# Side-chain preferences of a nanobody against a Flavobacteriales toxin

A tryptophan on one of the target's helices is the most distinctive residue of this binding site, where hydrophobic side chains lie among acidic and basic ones. The target is a toxin from a Flavobacteriales bacterium, and the binder is a 123-residue nanobody.

Target sequence: MRLIVSRAAADDLEGIWLYTVEHWSVEQADRYVRLILDAFDRIKRDPGAGKTFGHVRLGYLGLKAGSHVVFYRPDHTDRTIEIIRVLHGRMDPESRLKP

Starting binder: QVQLQESGGGLVQAGGSLRLSCTASGRTGNNKTIGWFRQAPGKEREFVATVNLRIGYTDYADSVKGRFTISRDNAKNTVYLQMNSLKPEDTAVYYCAAGQRLFAFIEEWYDYWGQGTQVTVSS

Modelled complex:
């Protein structure tokens, strides 16, 4: 299926990279973001890999990647997967998943 | 403030290969992602391949995966698209584009565009 990455999710990735650079190193930031991008690839191959968050938004799934969760929504009719957000595991997904 | 120049297009028989080049000039230090797009006559422009200049992440459209390879030479501000096993359906104008966001996943996130180079694959 084709991935569609939202602007908010791309902003999340950029923020994660910058935060990791500031607190650790460029090399660690590159590795960590690559781990998250590998999760995007896993979602493309297996859209059902994540856990349901239907109580927040119907059809949303979340897949853990390091200390973050990749929130996404498959659309089997269009054969697309929207990457909604990439949020730290301590964040409240209900307040952050509103577009 | 960024100029992109494609080269390497031309006429090739099906099954052949071409290597496209995209050379950037101007204020290139802010470029984070280089992508290749193509537009066949009567069709919308479509994504072909991308490379993140920082971390080396690459991605490809399903229609070209395994046949096309994107690569970079940061010292020359150049990105290449090696196109193997070409098919008539690969006939299009190929554009390179530069995105200045750290990650650019869709066409709308590319800020600068080249003029395009024609690739024609005959049967």
């Amino acid at each position: 299926m084709r991935l569609i990455v939202s602007r908010a999710a791309a902003d999340d990735l950029e923020g994660i990279w910058l935060y990791t650079v500031e607190h650790w190193s460029v090399e660690q930031a590159d590795r960590y973001v690559r781990l998250i991008l590998d999760a995007f690839d896993r979602i493309k191959r297996d859209p059902g890999a994540g856990k349901t968050f239907g109580h927040v938004r119907l059809g949303y799934l979340g897949l853990k990647a390091g200390s973050h969760v990749v929130f996404y929504r498959p659309d089997h009719t269009d054969r697309t997967i929207e990457i909604i957000r990439v949020l730290h595991g301590r964040m409240d997904p209900e307040s952050r998943l509103k577009p | 403030q960024v100029q992109l120049q494609e080269s390497g297009g031309g006429l090739v028989q099906a099954g052949g290969s071409l290597r496209l080049s995209c050379t950037a000039s101007g204020r290139t230090g802010n470029n984070k992602t280089i992508g290749w797009f193509r537009q066949a006559p009567g069709k919308e422009r479509e994504f072909v391949a991308t490379v993140n200049l920082r971390i080396g992440y690459t991605d490809y459209a399903d229609s070209v995966k395994g046949r096309f390879t994107i690569s970079r030479d940061n010292a020359k501000n150049t990105v290449y698209l090696q196109m193997n096993s070409l098919k008539p359906e690969d006939t299009a104008v190929y554009y390179c584009a530069a995105g200045q966001r750290l990650f650019a996943f869709i066409e709308e996130w590319y800020d600068y565009w080249g003029q395009g180079t024609q690739v024609t694959v005959s049967s």

The binder initially approaches through its CDR2 and CDR3 loops. Its R54 and L102 meet that tryptophan, W17, while its F103 and F105 cover a hydrophobic patch around target L13 and L37. Each design below makes one mutation in the current lead, meaning the best design so far. All structures and binding changes are computational predictions, not experimental observations.

## 1. F105→W

Binder F105, in CDR3, rests against target V5, L13, L37 and F40. With tryptophan in its place, the binder is predicted to roughly match the current lead, and the mutation is not kept. W105 retains only the V5 contact. Elsewhere, binder K32 gains a salt bridge with target E14, which may offset the lost packing, although binder K65 also approaches the like-charged target K44.

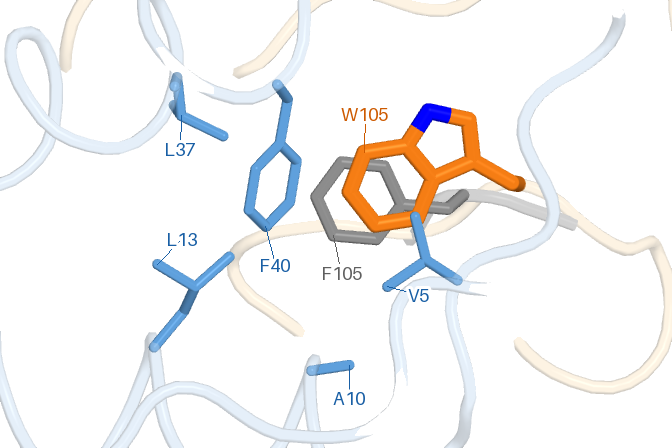
F105→W, with the old side chain in gray, the new one in orange and target V5, A10, L13, L37 and F40 in blue. These views use one predicted model apiece and draw its polar contacts as dashes; the text follows the consensus of the predictions, so the two can differ.

## 2. Y57→N

In CDR2, Y57 lies against target L37 and hydrogen-bonds to D41. For the asparagine variant, the prediction is a looser binder than the current lead. Its placement on the target is uncertain, so no new contacts can be assigned. Asparagine may be too short to replace the ring and its hydroxyl.

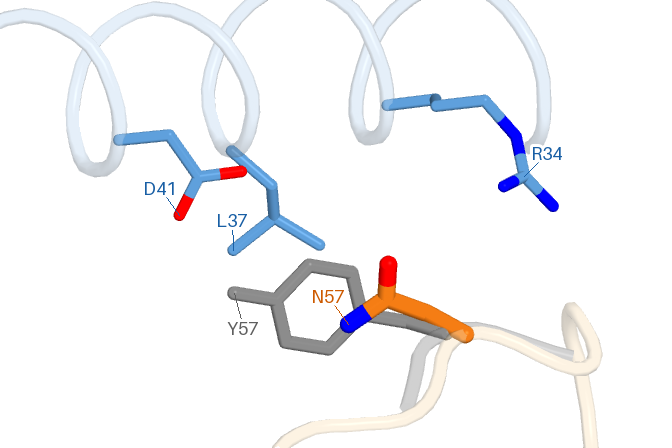
Y57→N, superimposed on the earlier design's pose, with target R34, L37 and D41.

## 3. R101→N

R101 of CDR3 forms a salt bridge with target D11 while sitting near the positive target R7. The asparagine variant is expected to bind less tightly than the current lead. No reliable bound arrangement emerges, but the result suggests that pairing with D11 is worth more than relieving repulsion from R7.

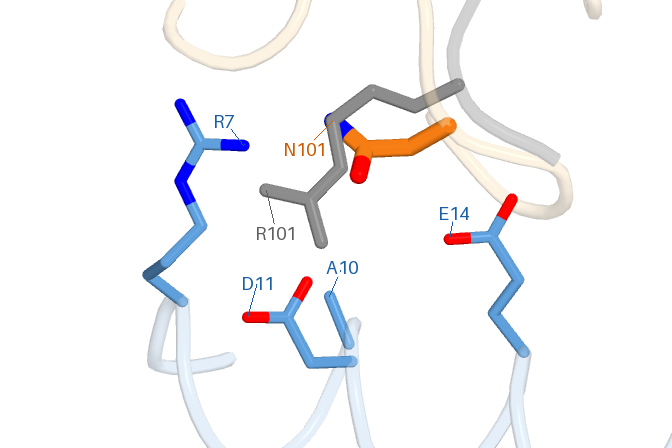
R101→N beside target R7, A10, D11 and E14.

## 4. R101→G

Glycine removes altogether the binder side chain that reaches target D11 and neighbors R7. With this mutation, predicted binding weakens relative to the current lead. The binder again cannot be positioned with confidence. Loss of the salt bridge is a plausible cause, perhaps compounded by a more flexible loop.

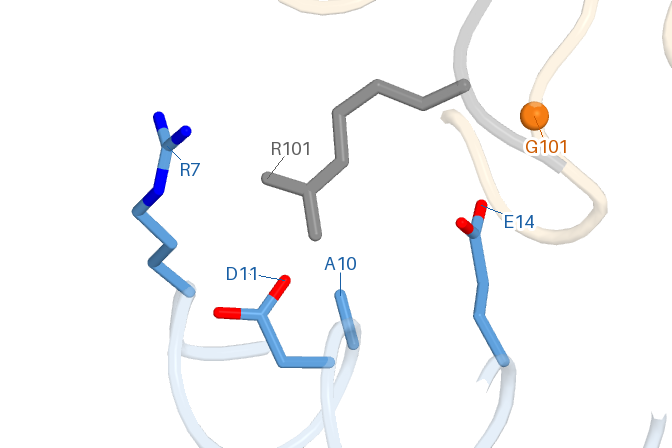
R101→G beside target R7, A10, D11 and E14.

## 5. W109→E

W109 of CDR3 spreads across target V5, S6, R7 and A10. With glutamate in place, the target is predicted to be engaged far better than by the current lead, and the mutation is carried forward. E109 only grazes R7 and A10, so its contacts do not explain the gain. A smaller polar residue may suit this partly polar surface better than a bulky indole.

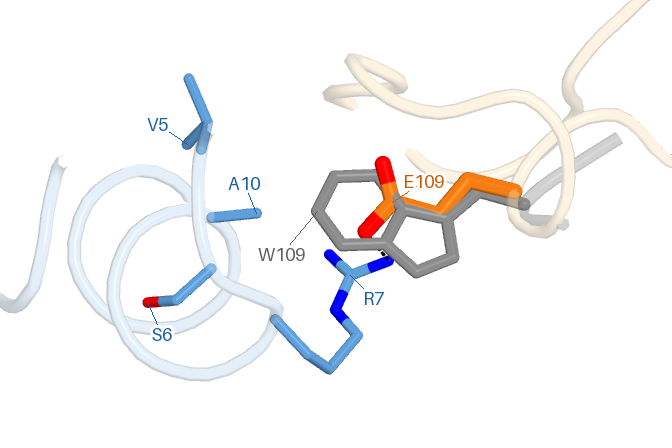
W109→E with target V5, S6, R7 and A10.

## 6. R54→P

R54 of CDR2 leans on target W17 and D30, forming a salt bridge with the latter. Owing to the change to proline, the modelled complex is weaker than that of the current lead.

P54 still touches W17, as binder I55 now does, but the D30 bridge is gone. Binder Y57 also releases target D41, and binder D59 loses its salt bridge with target K44. The arginine may therefore help position the whole loop.

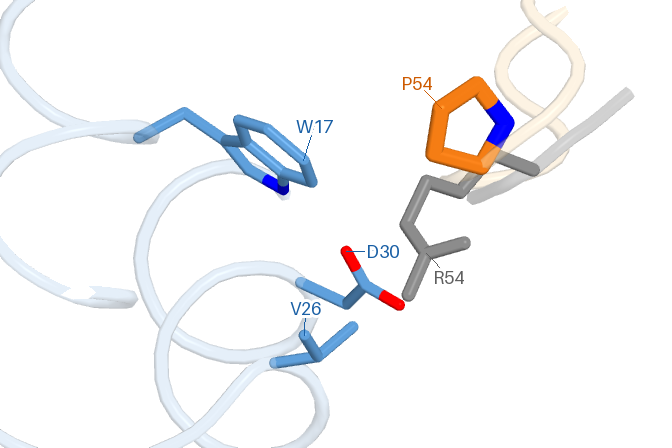
R54→P with target W17, V26 and D30.

## 7. I55→E

In the current lead, I55 of CDR2 contacts target V33 and R34 and makes a backbone hydrogen bond to R34. With glutamate here, the binder is predicted to underperform the lead by a wide margin. The bound geometry is unresolved. A carboxylate would probably sit poorly beside the target's nonpolar V33 and acidic D30, even with R34 nearby.

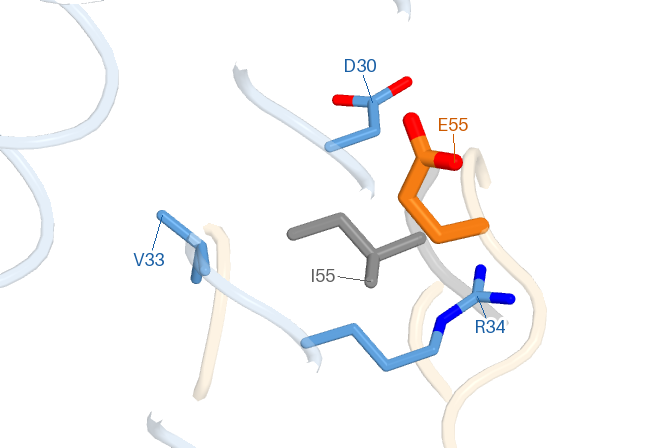
I55→E, superimposed on the earlier design's pose, with target D30, V33 and R34.

## 8. R54→N

Asparagine puts a short, neutral side chain where binder R54 spans target W17 and D30. The computed outcome is a binder likely looser than the current lead.

N54 merely brushes target V26 and D30. As with proline, the binder's links to target D41 and K44 disappear. New contacts from binder K32 to target W17 and binder D62 to target R2 apparently cannot compensate, suggesting that this position needs arginine's reach and charge.

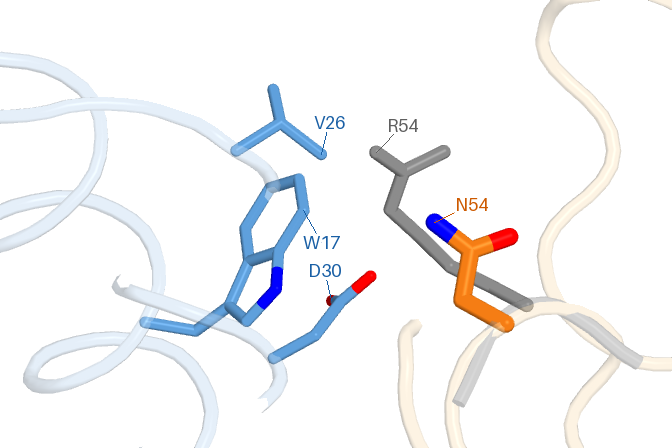
R54→N with target W17, V26 and D30.

## 9. Y57→S

Binder Y57 lies against target L37 and D41 and hydrogen-bonds to the aspartate. The serine variant, which keeps a hydroxyl but has no ring, is expected to bind less tightly than the current lead. S57 scarcely reaches L37 and makes no bond to D41, while binder F105 loses target F40. A hydroxyl seems useful here only when held far enough from the backbone.

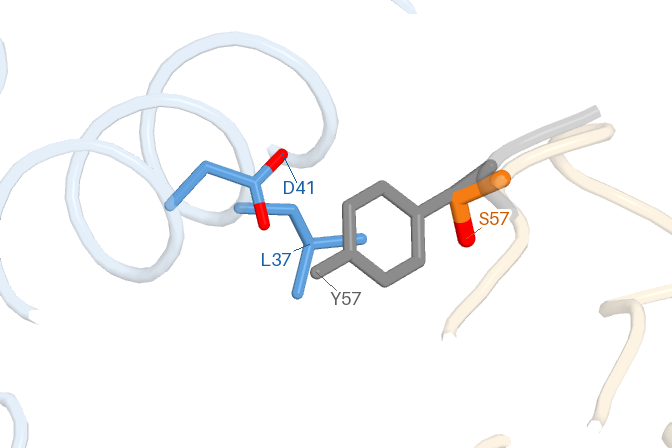
Y57→S with target L37 and D41.

## 10. F103→Y

F103 of CDR3 sits against target L13, E14 and V33 in the current lead. With a hydroxyl added to its ring, predicted binding weakens.

Y103 instead contacts target V5, L13 and L37. Binder L102 gains contacts with target L13 and E14, but binder F105 loses target A10 and L13, and binder R54 leaves target W17. Accommodating the hydroxyl probably shifts the ring at its neighbors' expense.

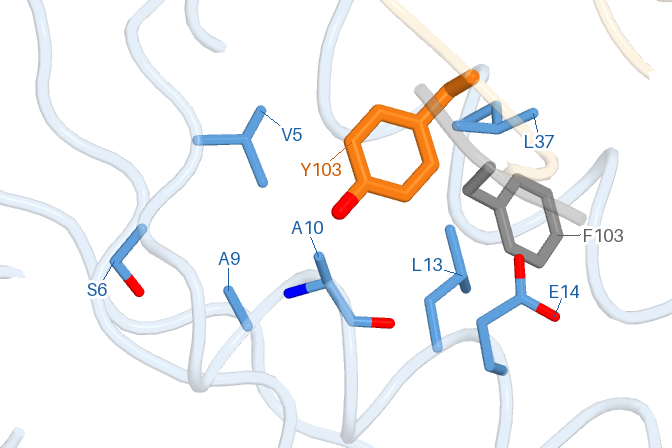
F103→Y among target residues including V5, A10, L13, E14 and L37.

## 11. Y57→W

Tryptophan enlarges the CDR2 ring that meets target L37 and hydrogen-bonds to D41. With it in place, the modelled binder engages the target better than the current lead does, and the mutation joins E109 in the new lead.

W57 preserves both the packing and the hydrogen bond. Since its partners are unchanged, the gain may come from a broader ring fitting them more fully. This agrees with the poorer predictions for asparagine and serine.

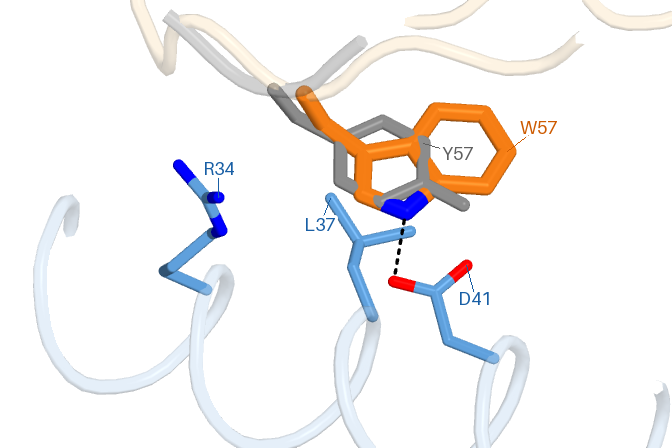
Y57→W with target R34, L37 and D41.

## 12. E109→Q

In the current lead, binder E109 now lies against target R7 and forms a salt bridge with it. On changing to neutral glutamine, the complex is predicted to strengthen, and Q109 is carried forward.

Q109 hydrogen-bonds to the backbone of target V5. Binder I106 gains contact with target I4, and binder R101 no longer presses on target R7. An amide can donate a hydrogen bond where a carboxylate cannot, which may suit this target strand. The earlier benefit of glutamate thus seems not to require its charge.

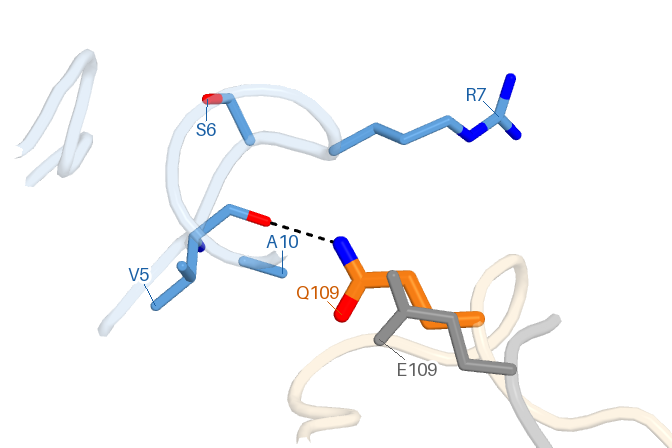
E109→Q with target V5, S6, R7 and A10.

## 13. R101→Q

Binder R101 still pairs with target D11, close to R7. With glutamine in place, the binder is predicted to fall far short of the current lead.

Q101 finds no stable partner on the target, and binder I106 and Q109 lose their hold on target I4 and V5. Together with the asparagine and glycine results, this suggests that the D11 salt bridge anchors CDR3.

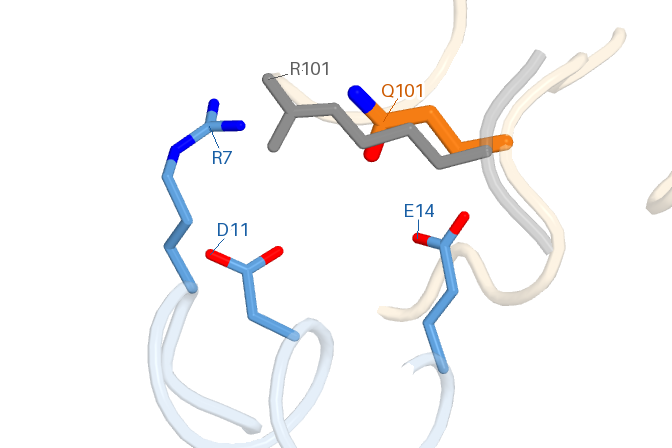
R101→Q with target R7, D11 and E14.

## 14. L102→R

L102 of CDR3 nestles against target E14 and W17. For arginine at this position, the prediction is a much looser binder than the current lead.

R102 keeps both contacts and adds a salt bridge with E14. However, binder R54 comes off target W17, and binder I106 and Q109 disengage from target I4 and V5. The longer, charged side chain appears to cost more in surrounding fit than its ion pair returns.

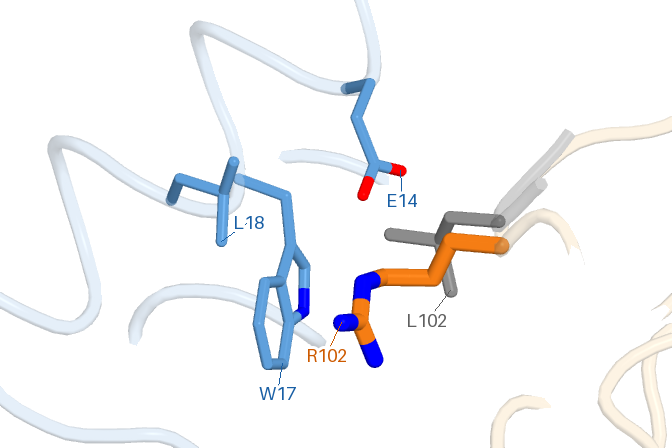
L102→R with target E14, W17 and L18.

## 15. L102→N

Asparagine is close in size to the binder leucine that touches target E14 and W17, but it is polar. This variant is expected to bind far less tightly than the current lead.

N102 hydrogen-bonds to E14 but gives up W17. In CDR2, I55 loses target R34 and W57 loses target D41. Both replacements at position 102 add polar bonds yet fare badly, pointing to leucine's nonpolar fit as the important feature.

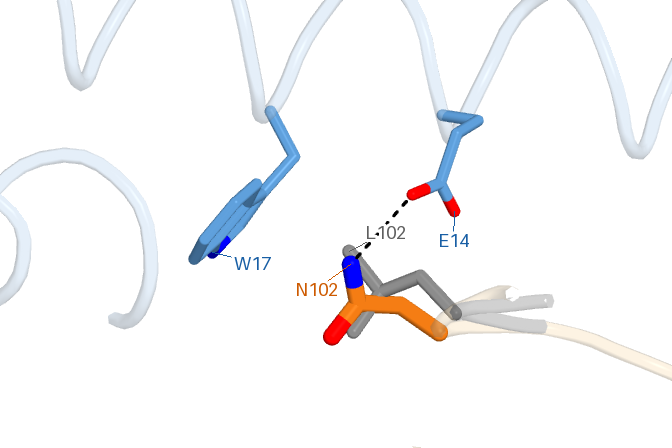
L102→N with target E14 and W17.

## 16. N52→I

N52 of CDR2 has no persistent contact with the target. With isoleucine here, computed binding weakens relative to the current lead. I52 only skims target L37, which does not account for the decline. The asparagine may help maintain the loop's own shape.

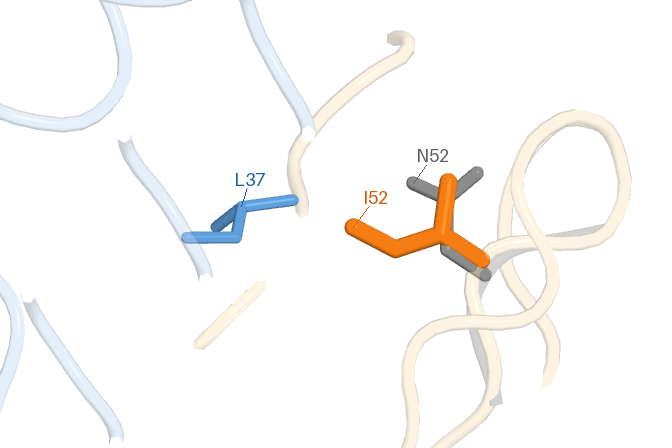
N52→I with target L37.

## 17. F105→W

This mutation returns in a lead carrying W57 and Q109, where binder F105 contacts target V5, A10, L13, L37 and F40. With tryptophan in place, the target is predicted to be engaged far worse than by the current lead.

W105 loses A10 and F40. Binder W57 also separates from target D41, and binder Y60 loses a backbone hydrogen bond to target K44. The same mutation is roughly neutral in the starting binder, so the altered interface may have less room for a larger ring.

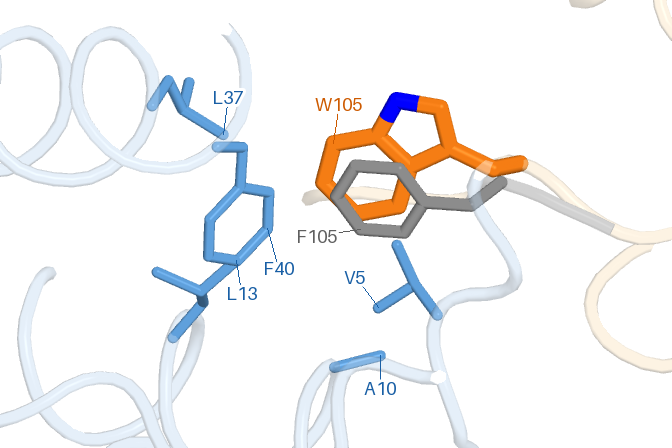
F105→W with target V5, A10, L13, L37 and F40.

## 18. I106→F

I106 of CDR3 rests on the target's strand residue I4. Owing to the change to phenylalanine, the modelled complex weakens greatly against the current lead. F106 contacts target R7 instead of I4, and binder Q109 loses its hydrogen bond to target V5. The rigid ring probably cannot lie along the strand as isoleucine does.

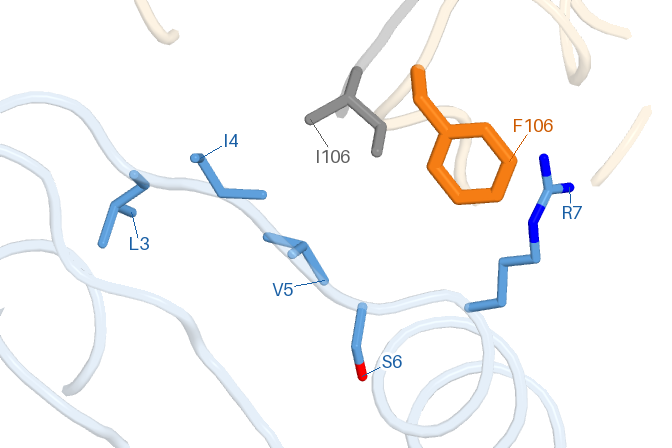
I106→F with target L3, I4, V5, S6 and R7.

## What the target asks of a binder

The best design overall is design 12, which carries Y57→W and W109→Q relative to the start. It is predicted to bind far better than the starting nanobody, and its interface is modelled with confidence.

Final binder: QVQLQESGGGLVQAGGSLRLSCTASGRTGNNKTIGWFRQAPGKEREFVATVNLRIGWTDYADSVKGRFTISRDNAKNTVYLQMNSLKPEDTAVYYCAAGQRLFAFIEEQYDYWGQGTQVTVSS

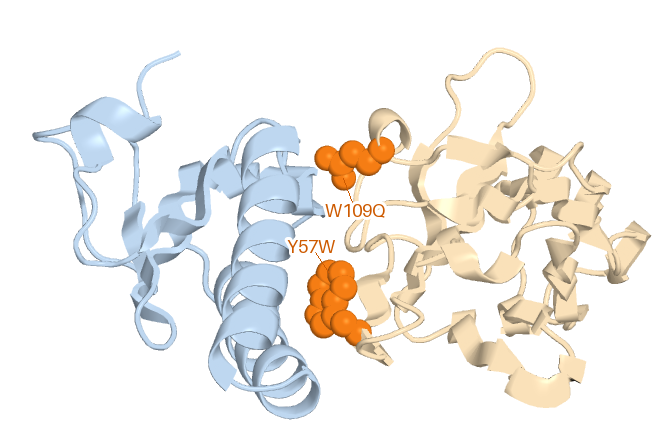
The whole final complex, with the target in pale blue, the binder in pale orange and the side chains that differ from the start as orange spheres.

The predictions favor a closely fitted nonpolar center in CDR3. Binder L102 meets target E14 and W17, binder F103 and F105 cover the patch around target L13, and binder I106 meets target I4. Added bulk or polarity brings no predicted gain at these positions, even when it creates a new hydrogen bond or salt bridge.

Around that center, the predictions favor arginines at binder positions 54 and 101, paired with target D30 and D11, along with retention of binder I55 and N52. Position 57 does best with a large aromatic residue that covers target L37 and donates a hydrogen bond to D41. Position 109 does best with a neutral amide that reaches the backbone of target V5. The choices to avoid in the binder are neutral replacements for either arginine, an acid at 55, a small side chain at 57 and a bulky indole at 109.